The target is HicA, a bacterial toxin, and the starting binder is a 112-residue nanobody. All the structures and binding effects here come from computation rather than measurement.

Target sequence: MPKLKTLSGSDIIKILAIFGFTIKSQKGSHVKLSRTDGNIEQILTIPHHKELDKGTLKAIFRQASRFISESTLYPHFYSE

Starting nanobody: EVQLVESGGGLVQAGGSLRLSCVASGITISGDIVAWYRQPPGNERDWVATIFDDSTYYADSVKGRFTVSRDNAKNTLYLQMNSLEPEDTATYYCWDQYYFIWGQGTLVTVSS

In silico complex, binder last:
């Protein structure tokens, strides 16, 4: 059974940087990340906490999957 | 002093090839997430390609035409660009995620 990794907000920023997302802005505890793909800006906002709960991590995975194929993104979030 | 310096840009005909270099000084880029971005005239910076732990990742628009690689002995990131199209015209920047630094850029112009 695949297990969701224990990931911080900083870990998520690093993972998304692999796929071209860089910090656009930070407001309070949230970081806005963006990349541009053919004149279309893709935006993800994540909580920048030392520990993210399982529900939050699954939500981030789902939102990032709109822009990064699930098969490519999956090994960064799940171990097995 | 930490610095990334791109080179190899120039004017090239459509269908041609060009190889860009990004030399790092003051840091070792092996093991870092390092990437190429490009900024077409009048547009925002687009992601092009990333290398991390010998894995490579590409934007859909360049997949199959561009190859990112790294020479750790020379502390240099490369971008091999083949089958160039006018839409590839841009200033190309290298970027290191760990240090959050950009190079100065090198201009690539692809004429039809």
């Amino acid at each position: 059974m695949p297990k969701l990794k224990t990931l911080s907000g900083s870990d998520i920023i690093k993972i998304l940087a692999i796929f071209g997302f860089t910090i656009k802005s930070q407001k309070g505890s949230h970081v806005k990340l963006s990349r541009t793909d053919g004149n279309i800006e893709q935006i993800l906002t994540i909580p920048h906490h030392k520990e993210l709960d399982k529900g939050t991590l699954k939500a981030i995975f789902r939102q990032a999957s709109r822009f990064i194929s699930e098969s490519t993104l999956y090994p960064h979030f799940y171990s097995e | 002093e930490v610095q990334l310096v791109e080179s190899g840009g120039g004017l090239v005909q459509a269908g041609g090839s060009l190889r860009l270099s990004c030399v790092a000084s003051g840091i070792t880029i092996s093991g870092d997430i390092v990437a190429w971005y490009r900024q077409p005239p009048g547009n925002e910076r687009d992601w092009v390609a990333t290398i991390f732990d010998d894995s490579t990742y590409y934007a859909d628009s360049v997949k199959g035409r561009f190859t990112v690689s790294r020479d750790n002995a020379k502390n240099t990131l490369y971008l091999q660009m083949n089958s160039l199209e006018p839409e590839d015209t841009a200033t190309y920047y290298c970027w290191d995620q760990y240090y959050f630094i950009w190079g100065q850029g090198t201009l690539v112009t692809v004429s039809s």

Numbering runs sequentially along each chain, without an antibody scheme. The nanobody sits against a target helix bearing K14, A17, I18 and F19. From CDR1, I33 touches target K14 and I18. From CDR2, T50, F52 and Y57 gather around target I18, while W95 and Q97 in CDR3 meet target A17. The framework joins in: Y37 hydrogen-bonds to the backbone of target G20, W47 covers target F19 and G20, and D46 touches target T36. This design is the first baseline, the best so far against which a trial is judged.

Trial 1. Is complex formation predicted to be favoured or disfavoured by W95E?

Result: Strongly disfavoured. In CDR3, the tryptophan lies against target A17 and T22, and with glutamate the nanobody has no reliable placement. A short, charged side chain is probably a poor substitute for a broad ring over these small, uncharged residues.

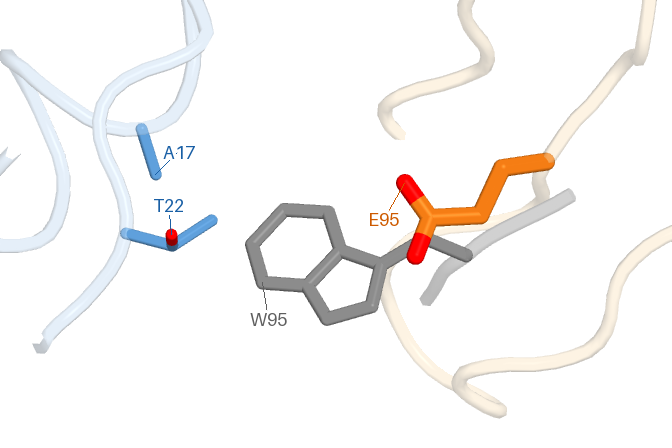
W95E beside target A17 and T22, with the old side chain in gray, the new one in orange and target residues in blue. The close-ups each come from a single predicted structure, whose polar contacts are dashed; only those that persist from model to model count as bonds in the text.

Trial 2. Do T50F, F52W and Y57L strengthen or weaken the modelled complex?

Result: They weaken it greatly. All three original CDR2 residues touch target I18, and T50 also hydrogen-bonds to its backbone. The variant cannot be positioned with confidence. Losing that hydroxyl and adding bulk could both hurt, but the effects cannot be separated.

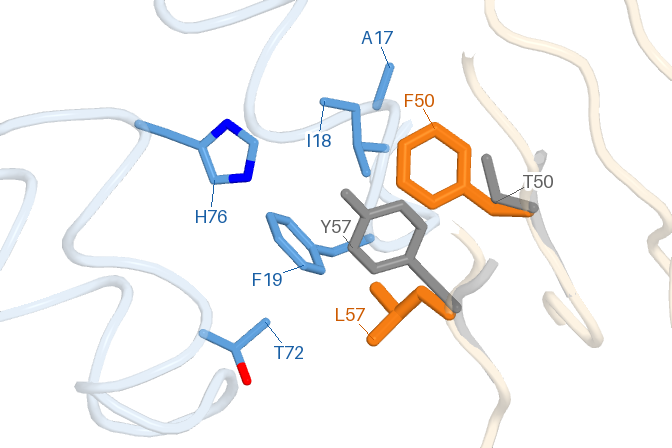
T50F and Y57L, laid onto the earlier design's pose, near target A17, I18 and F19.

Trial 3. Should we expect Y57W to boost binding?

Result: No, expect a steep decline. The CDR2 tyrosine rests on target I18 and F19, whereas tryptophan leaves the binding arrangement uncertain. Although these neighbours are hydrophobic, a double ring may be too large to fit beside them.

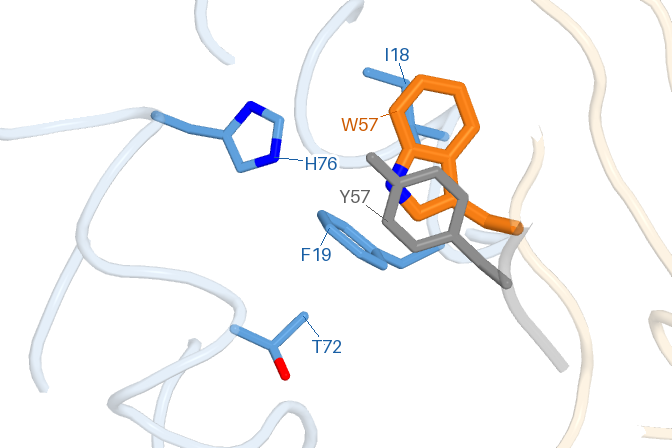
Y57W with target I18, F19, T72 and H76.

Trial 4. Do I33V, T50G and F52L make the predicted association less stable?

Result: Yes, far less stable. Each substitution shrinks a side chain touching target I18, and glycine also removes a hydrogen-bonding hydroxyl. No dependable pose emerges, perhaps because together they leave too little to grip the helix.

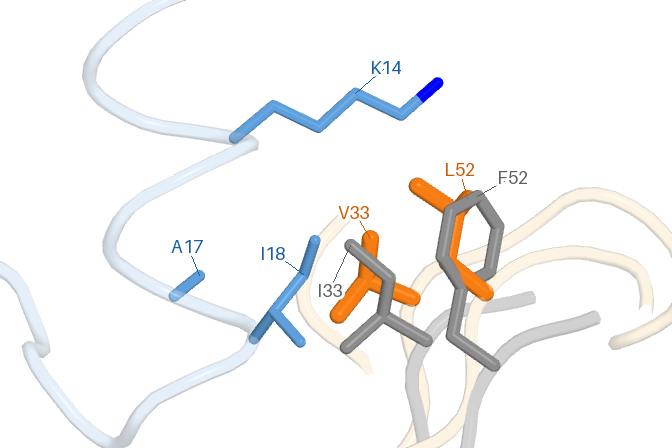
I33V and F52L with target K14, A17 and I18.

Trial 5. Is complex formation predicted to be favoured or disfavoured by I33V, F52Y and Y98K?

Result: Strongly favoured, and all three enter the baseline. In CDR1, V33 touches target A17 as well as K14 and I18. In CDR2, Y52 keeps target I18 and reaches K14, which binder Q97 now also meets. Position 98 in CDR3 has no lasting contact before or after. A closer fit along the helix is a plausible explanation, though no single substitution can take the credit.

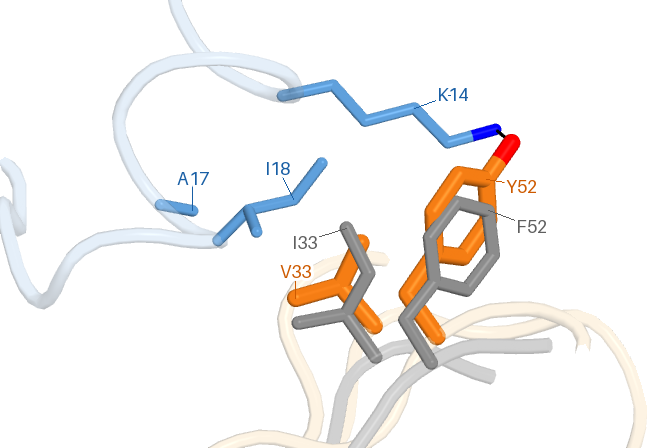
I33V and F52Y with target K14, A17 and I18.

Trial 6. Does Y57H strengthen or weaken the modelled complex?

Result: It strengthens it, and H57 is carried forward. Histidine retains tyrosine's contacts with target I18 and F19, while the backbone of framework S61 gains a hydrogen bond to target D37. The smaller ring may let this side of the nanobody settle closer.

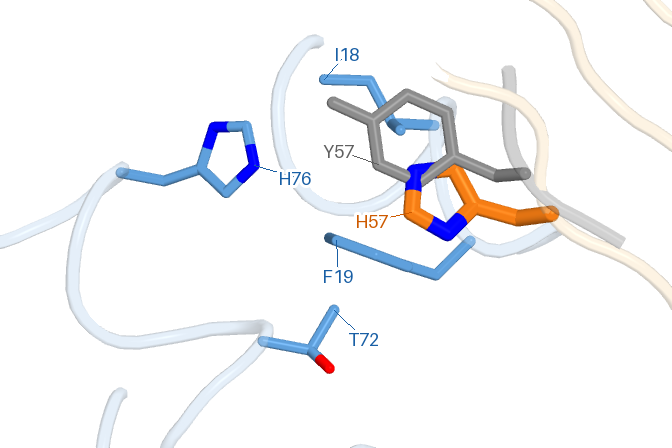
Y57H with target I18, F19, T72 and H76.

Trial 7. Should we expect Y52G, H57W and F100A to boost binding?

Result: No, expect a large drop. In the current baseline, Y52 hydrogen-bonds to target K14, H57 lies against target I18 and F19, and F100 in CDR3 only grazes target I23. The variant finds no convincing placement. Tryptophan at 57 has already fared badly alone, and removing the side chain at 52 may add to the cost.

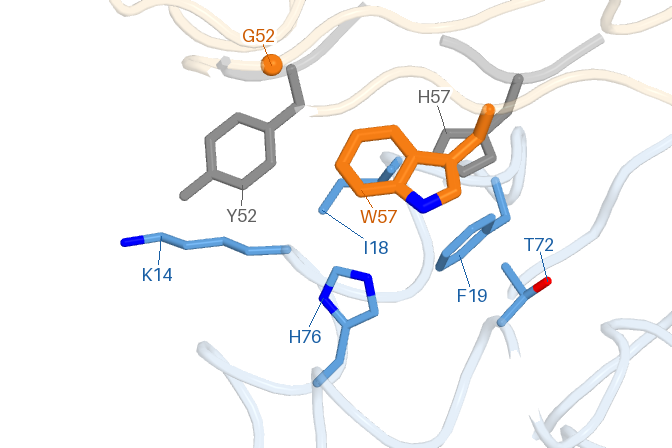
H57W and Y52G near target K14, I18 and F19.

Trial 8. Do T50N, Y52L and Q97G make the predicted association less stable?

Result: Yes, much less stable. They replace the CDR2 hydroxyls that bond to target K14 and the I18 backbone, and remove the CDR3 side chain lying along target K14 and A17. Several holds on the helix are probably disturbed, but the new pose is too uncertain to show which.

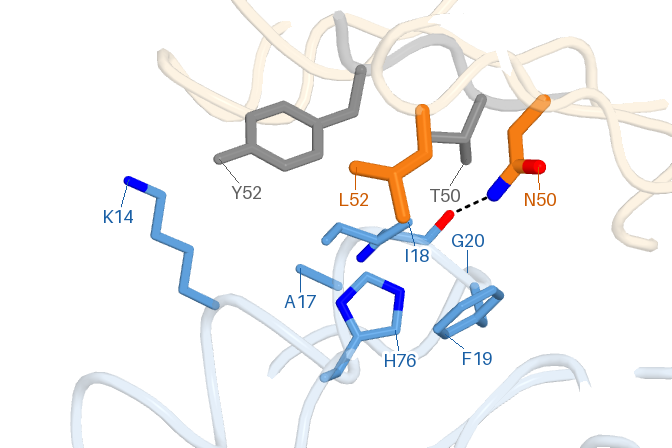
T50N and Y52L near target K14, A17, I18 and F19.

Trial 9. Is complex formation predicted to be favoured or disfavoured by Y52A?

Result: Heavily disfavoured. Alanine still touches target I18 but loses both the packing and the hydrogen bond with K14. Tyrosine seems well suited to this lysine, offering a ring for its hydrocarbon stretch and a hydroxyl for polar contact.

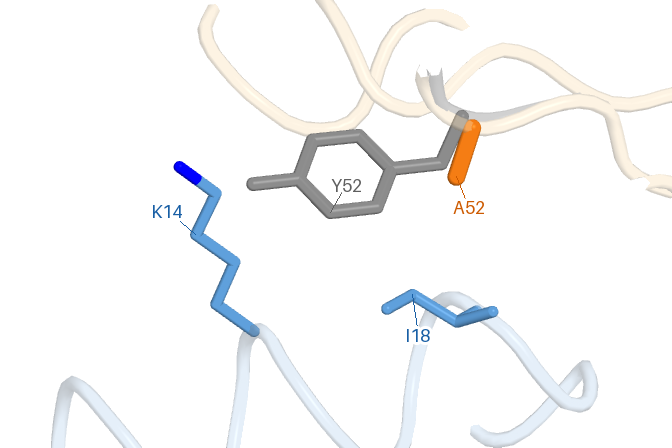
Y52A with target K14 and I18.

Trial 10. Does H57K strengthen or weaken the modelled complex?

Result: It weakens it sharply. Lysine keeps target F19 but lets go of I18. Framework D46 also loses its contact with the like-charged target D37 and its hydrogen bond to the G38 backbone. A flexible, charged chain probably covers the hydrophobic pair less well than a compact ring.

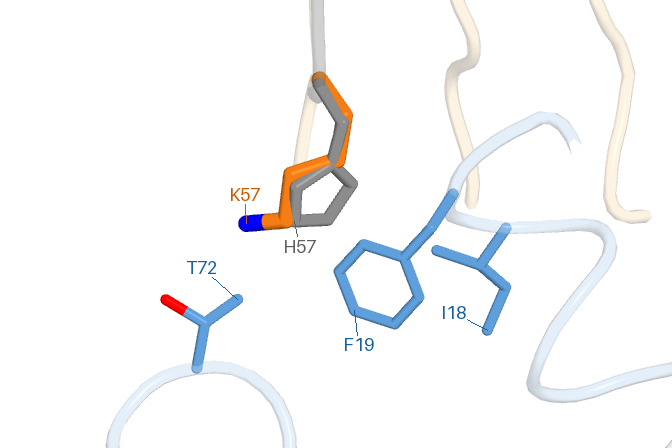
H57K with target I18, F19 and T72.

Trial 11. Should we expect V33L to boost binding?

Result: No, expect a marked fall. In CDR1, leucine retains target A17 and I18 but loses K14, and binder S61 loses its hydrogen bonds to target D37. Valine and the original isoleucine both branch next to the backbone. Leucine branches farther out, which may shift how the nanobody sits.

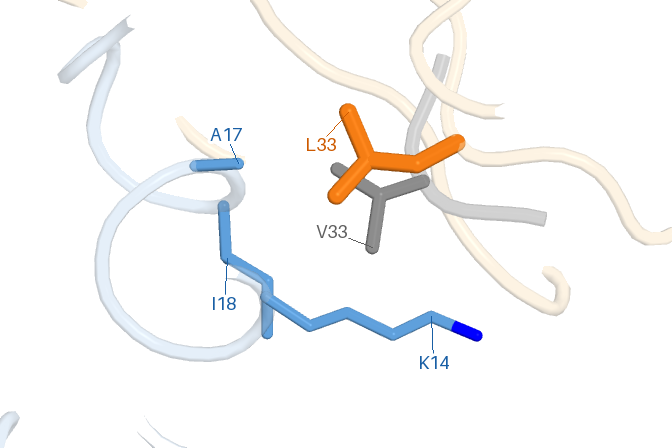
V33L with target K14, A17 and I18.

Trial 12. Does H57F make the predicted association less stable?

Result: Yes, it becomes less stable. Phenylalanine touches target I18 and F19 just as histidine does, so the local contacts do not explain the decline. Farther away, binder D46 loses its contacts with target D37 and G38, hinting that the larger, less polar ring alters the fit elsewhere.

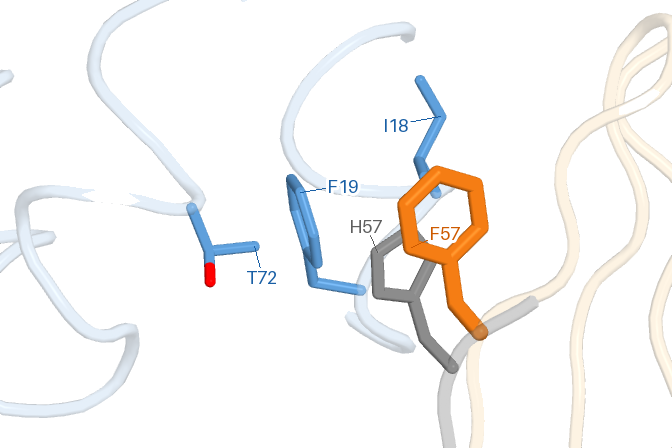
H57F with target I18, F19 and T72.

Trial 13. Is complex formation predicted to be favoured or disfavoured by V33P, Y52H and F100L?

Result: Disfavoured. P33 only brushes target I18, H52 keeps I18 but loses K14, and L100 gives up a faint contact with target I23. Binder Y37 also parts from target G20, and binder H57 from I18. New hydrogen bonds from binder D46 to target T36 and from binder Q97 to the target K14 backbone apparently fail to compensate.

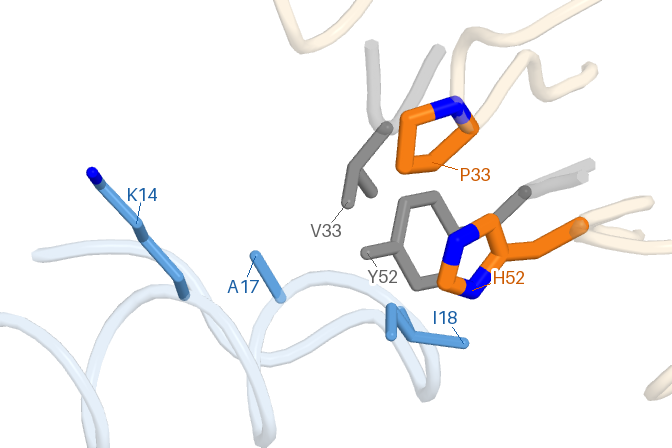
V33P and Y52H with target K14, A17 and I18.

Trial 14. Does T50V strengthen or weaken the modelled complex?

Result: It weakens it severely. Valine has nearly the shape of this CDR2 threonine but lacks the hydroxyl that bonds to the backbone of target I18. That so small a change leaves no trustworthy pose suggests the hydrogen bond is an important anchor.

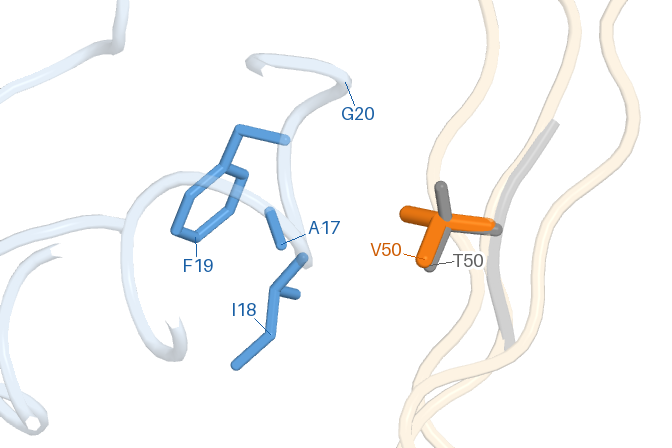
T50V, laid onto the earlier design's pose, with target A17, I18, F19 and G20.

Trial 15. Should we expect T50F, H57L and W95V to boost binding?

Result: No, expect a major decline. The binder gives up the hydroxyl directed at target I18, the ring beside I18 and F19, and the broad surface over A17 and T22. Its position on the target becomes unclear, and any of these losses could contribute.

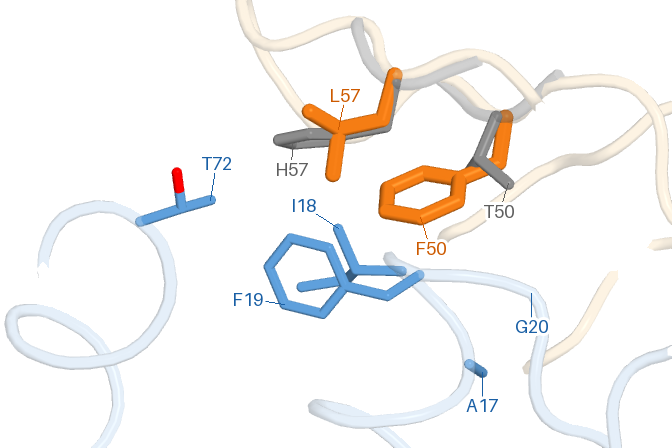
H57L and T50F, laid onto the earlier design's pose, near target A17, I18, F19 and G20.

Trial 16. Does A59R make the predicted association less stable?

Result: Yes, stability falls. The CDR2 alanine scarcely reaches target D37, whereas arginine forms a salt bridge with it. However, binder D46 loses its contact with D37 and its hydrogen bond to the backbone of target G38. Accommodating arginine may cost more than the new charge pair returns.

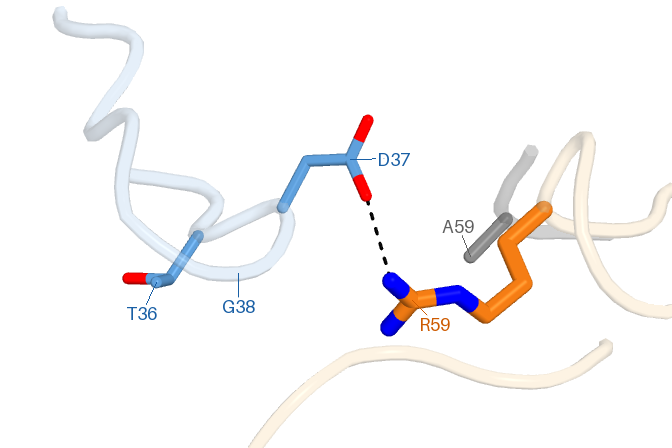
A59R with target T36, D37 and G38.

Trial 17. Is complex formation predicted to be favoured or disfavoured by T50N, A59L and W95F?

Result: Strongly disfavoured. Asparagine changes the reach of the polar group facing target I18, leucine adds hydrophobic bulk near target D37, and phenylalanine shrinks the ring over target A17 and T22. With no well-defined complex to inspect, the cause remains open.

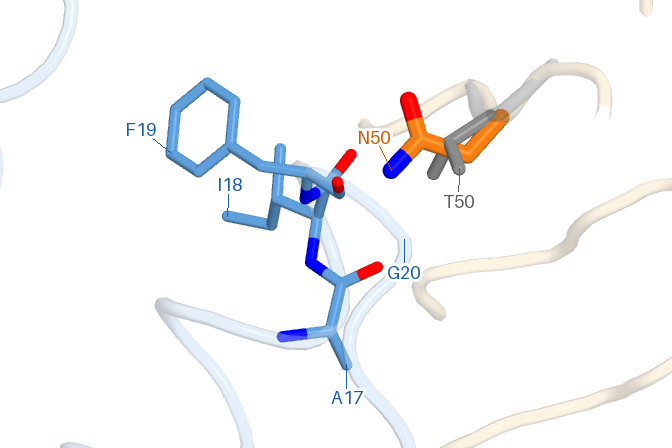
T50N, laid onto the earlier design's pose, with target A17, I18, F19 and G20.

The best design overall comes from trial 6 and carries I33V, F52Y, Y57H and Y98K. It is predicted to bind far better than the starting nanobody, and its interface is modelled with confidence.

Final sequence: EVQLVESGGGLVQAGGSLRLSCVASGITISGDVVAWYRQPPGNERDWVATIYDDSTHYADSVKGRFTVSRDNAKNTLYLQMNSLEPEDTATYYCWDQKYFIWGQGTLVTVSS

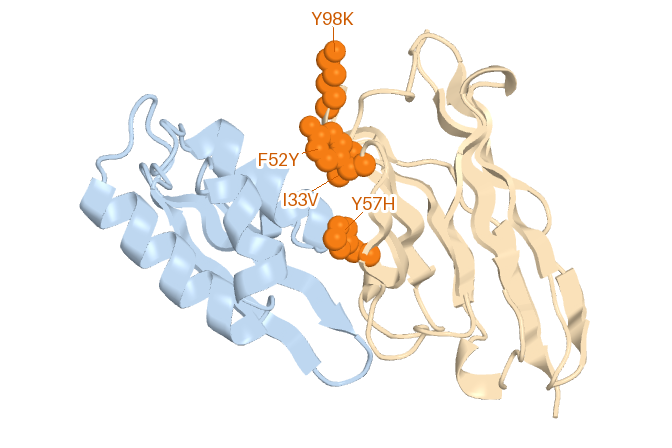
The whole final complex, with the target in pale blue, the binder in pale orange and side chains that differ from the start as orange spheres.

The predictions favour a binder that fits closely around target I18 and its helical neighbours, secured by hydrogen bonds. On the binder, they favour threonine at 50 for the target's I18 backbone, tyrosine at 52 for target K14, and a small polar ring, histidine, at 57 beside target I18 and F19. Compact valine suits position 33, and tryptophan at 95 supplies a broad surface over target A17 and T22. Binder K98 is retained, but its own contribution is unknown.

The favoured pose also keeps binder Q97 against the helix and draws on the framework, with Y37, W47, S61 and D46 hydrogen-bonding to target G20, T36, D37 and G38 respectively, though none of these positions is tested alone. The changes to avoid are removing the hydroxyl at 50, cutting back the ring at 52, and placing leucine at 33, a larger ring or lysine at 57, or glutamate at 95. Even a new salt bridge, as from arginine at 59, can come with weaker predicted binding when neighbouring contacts are lost.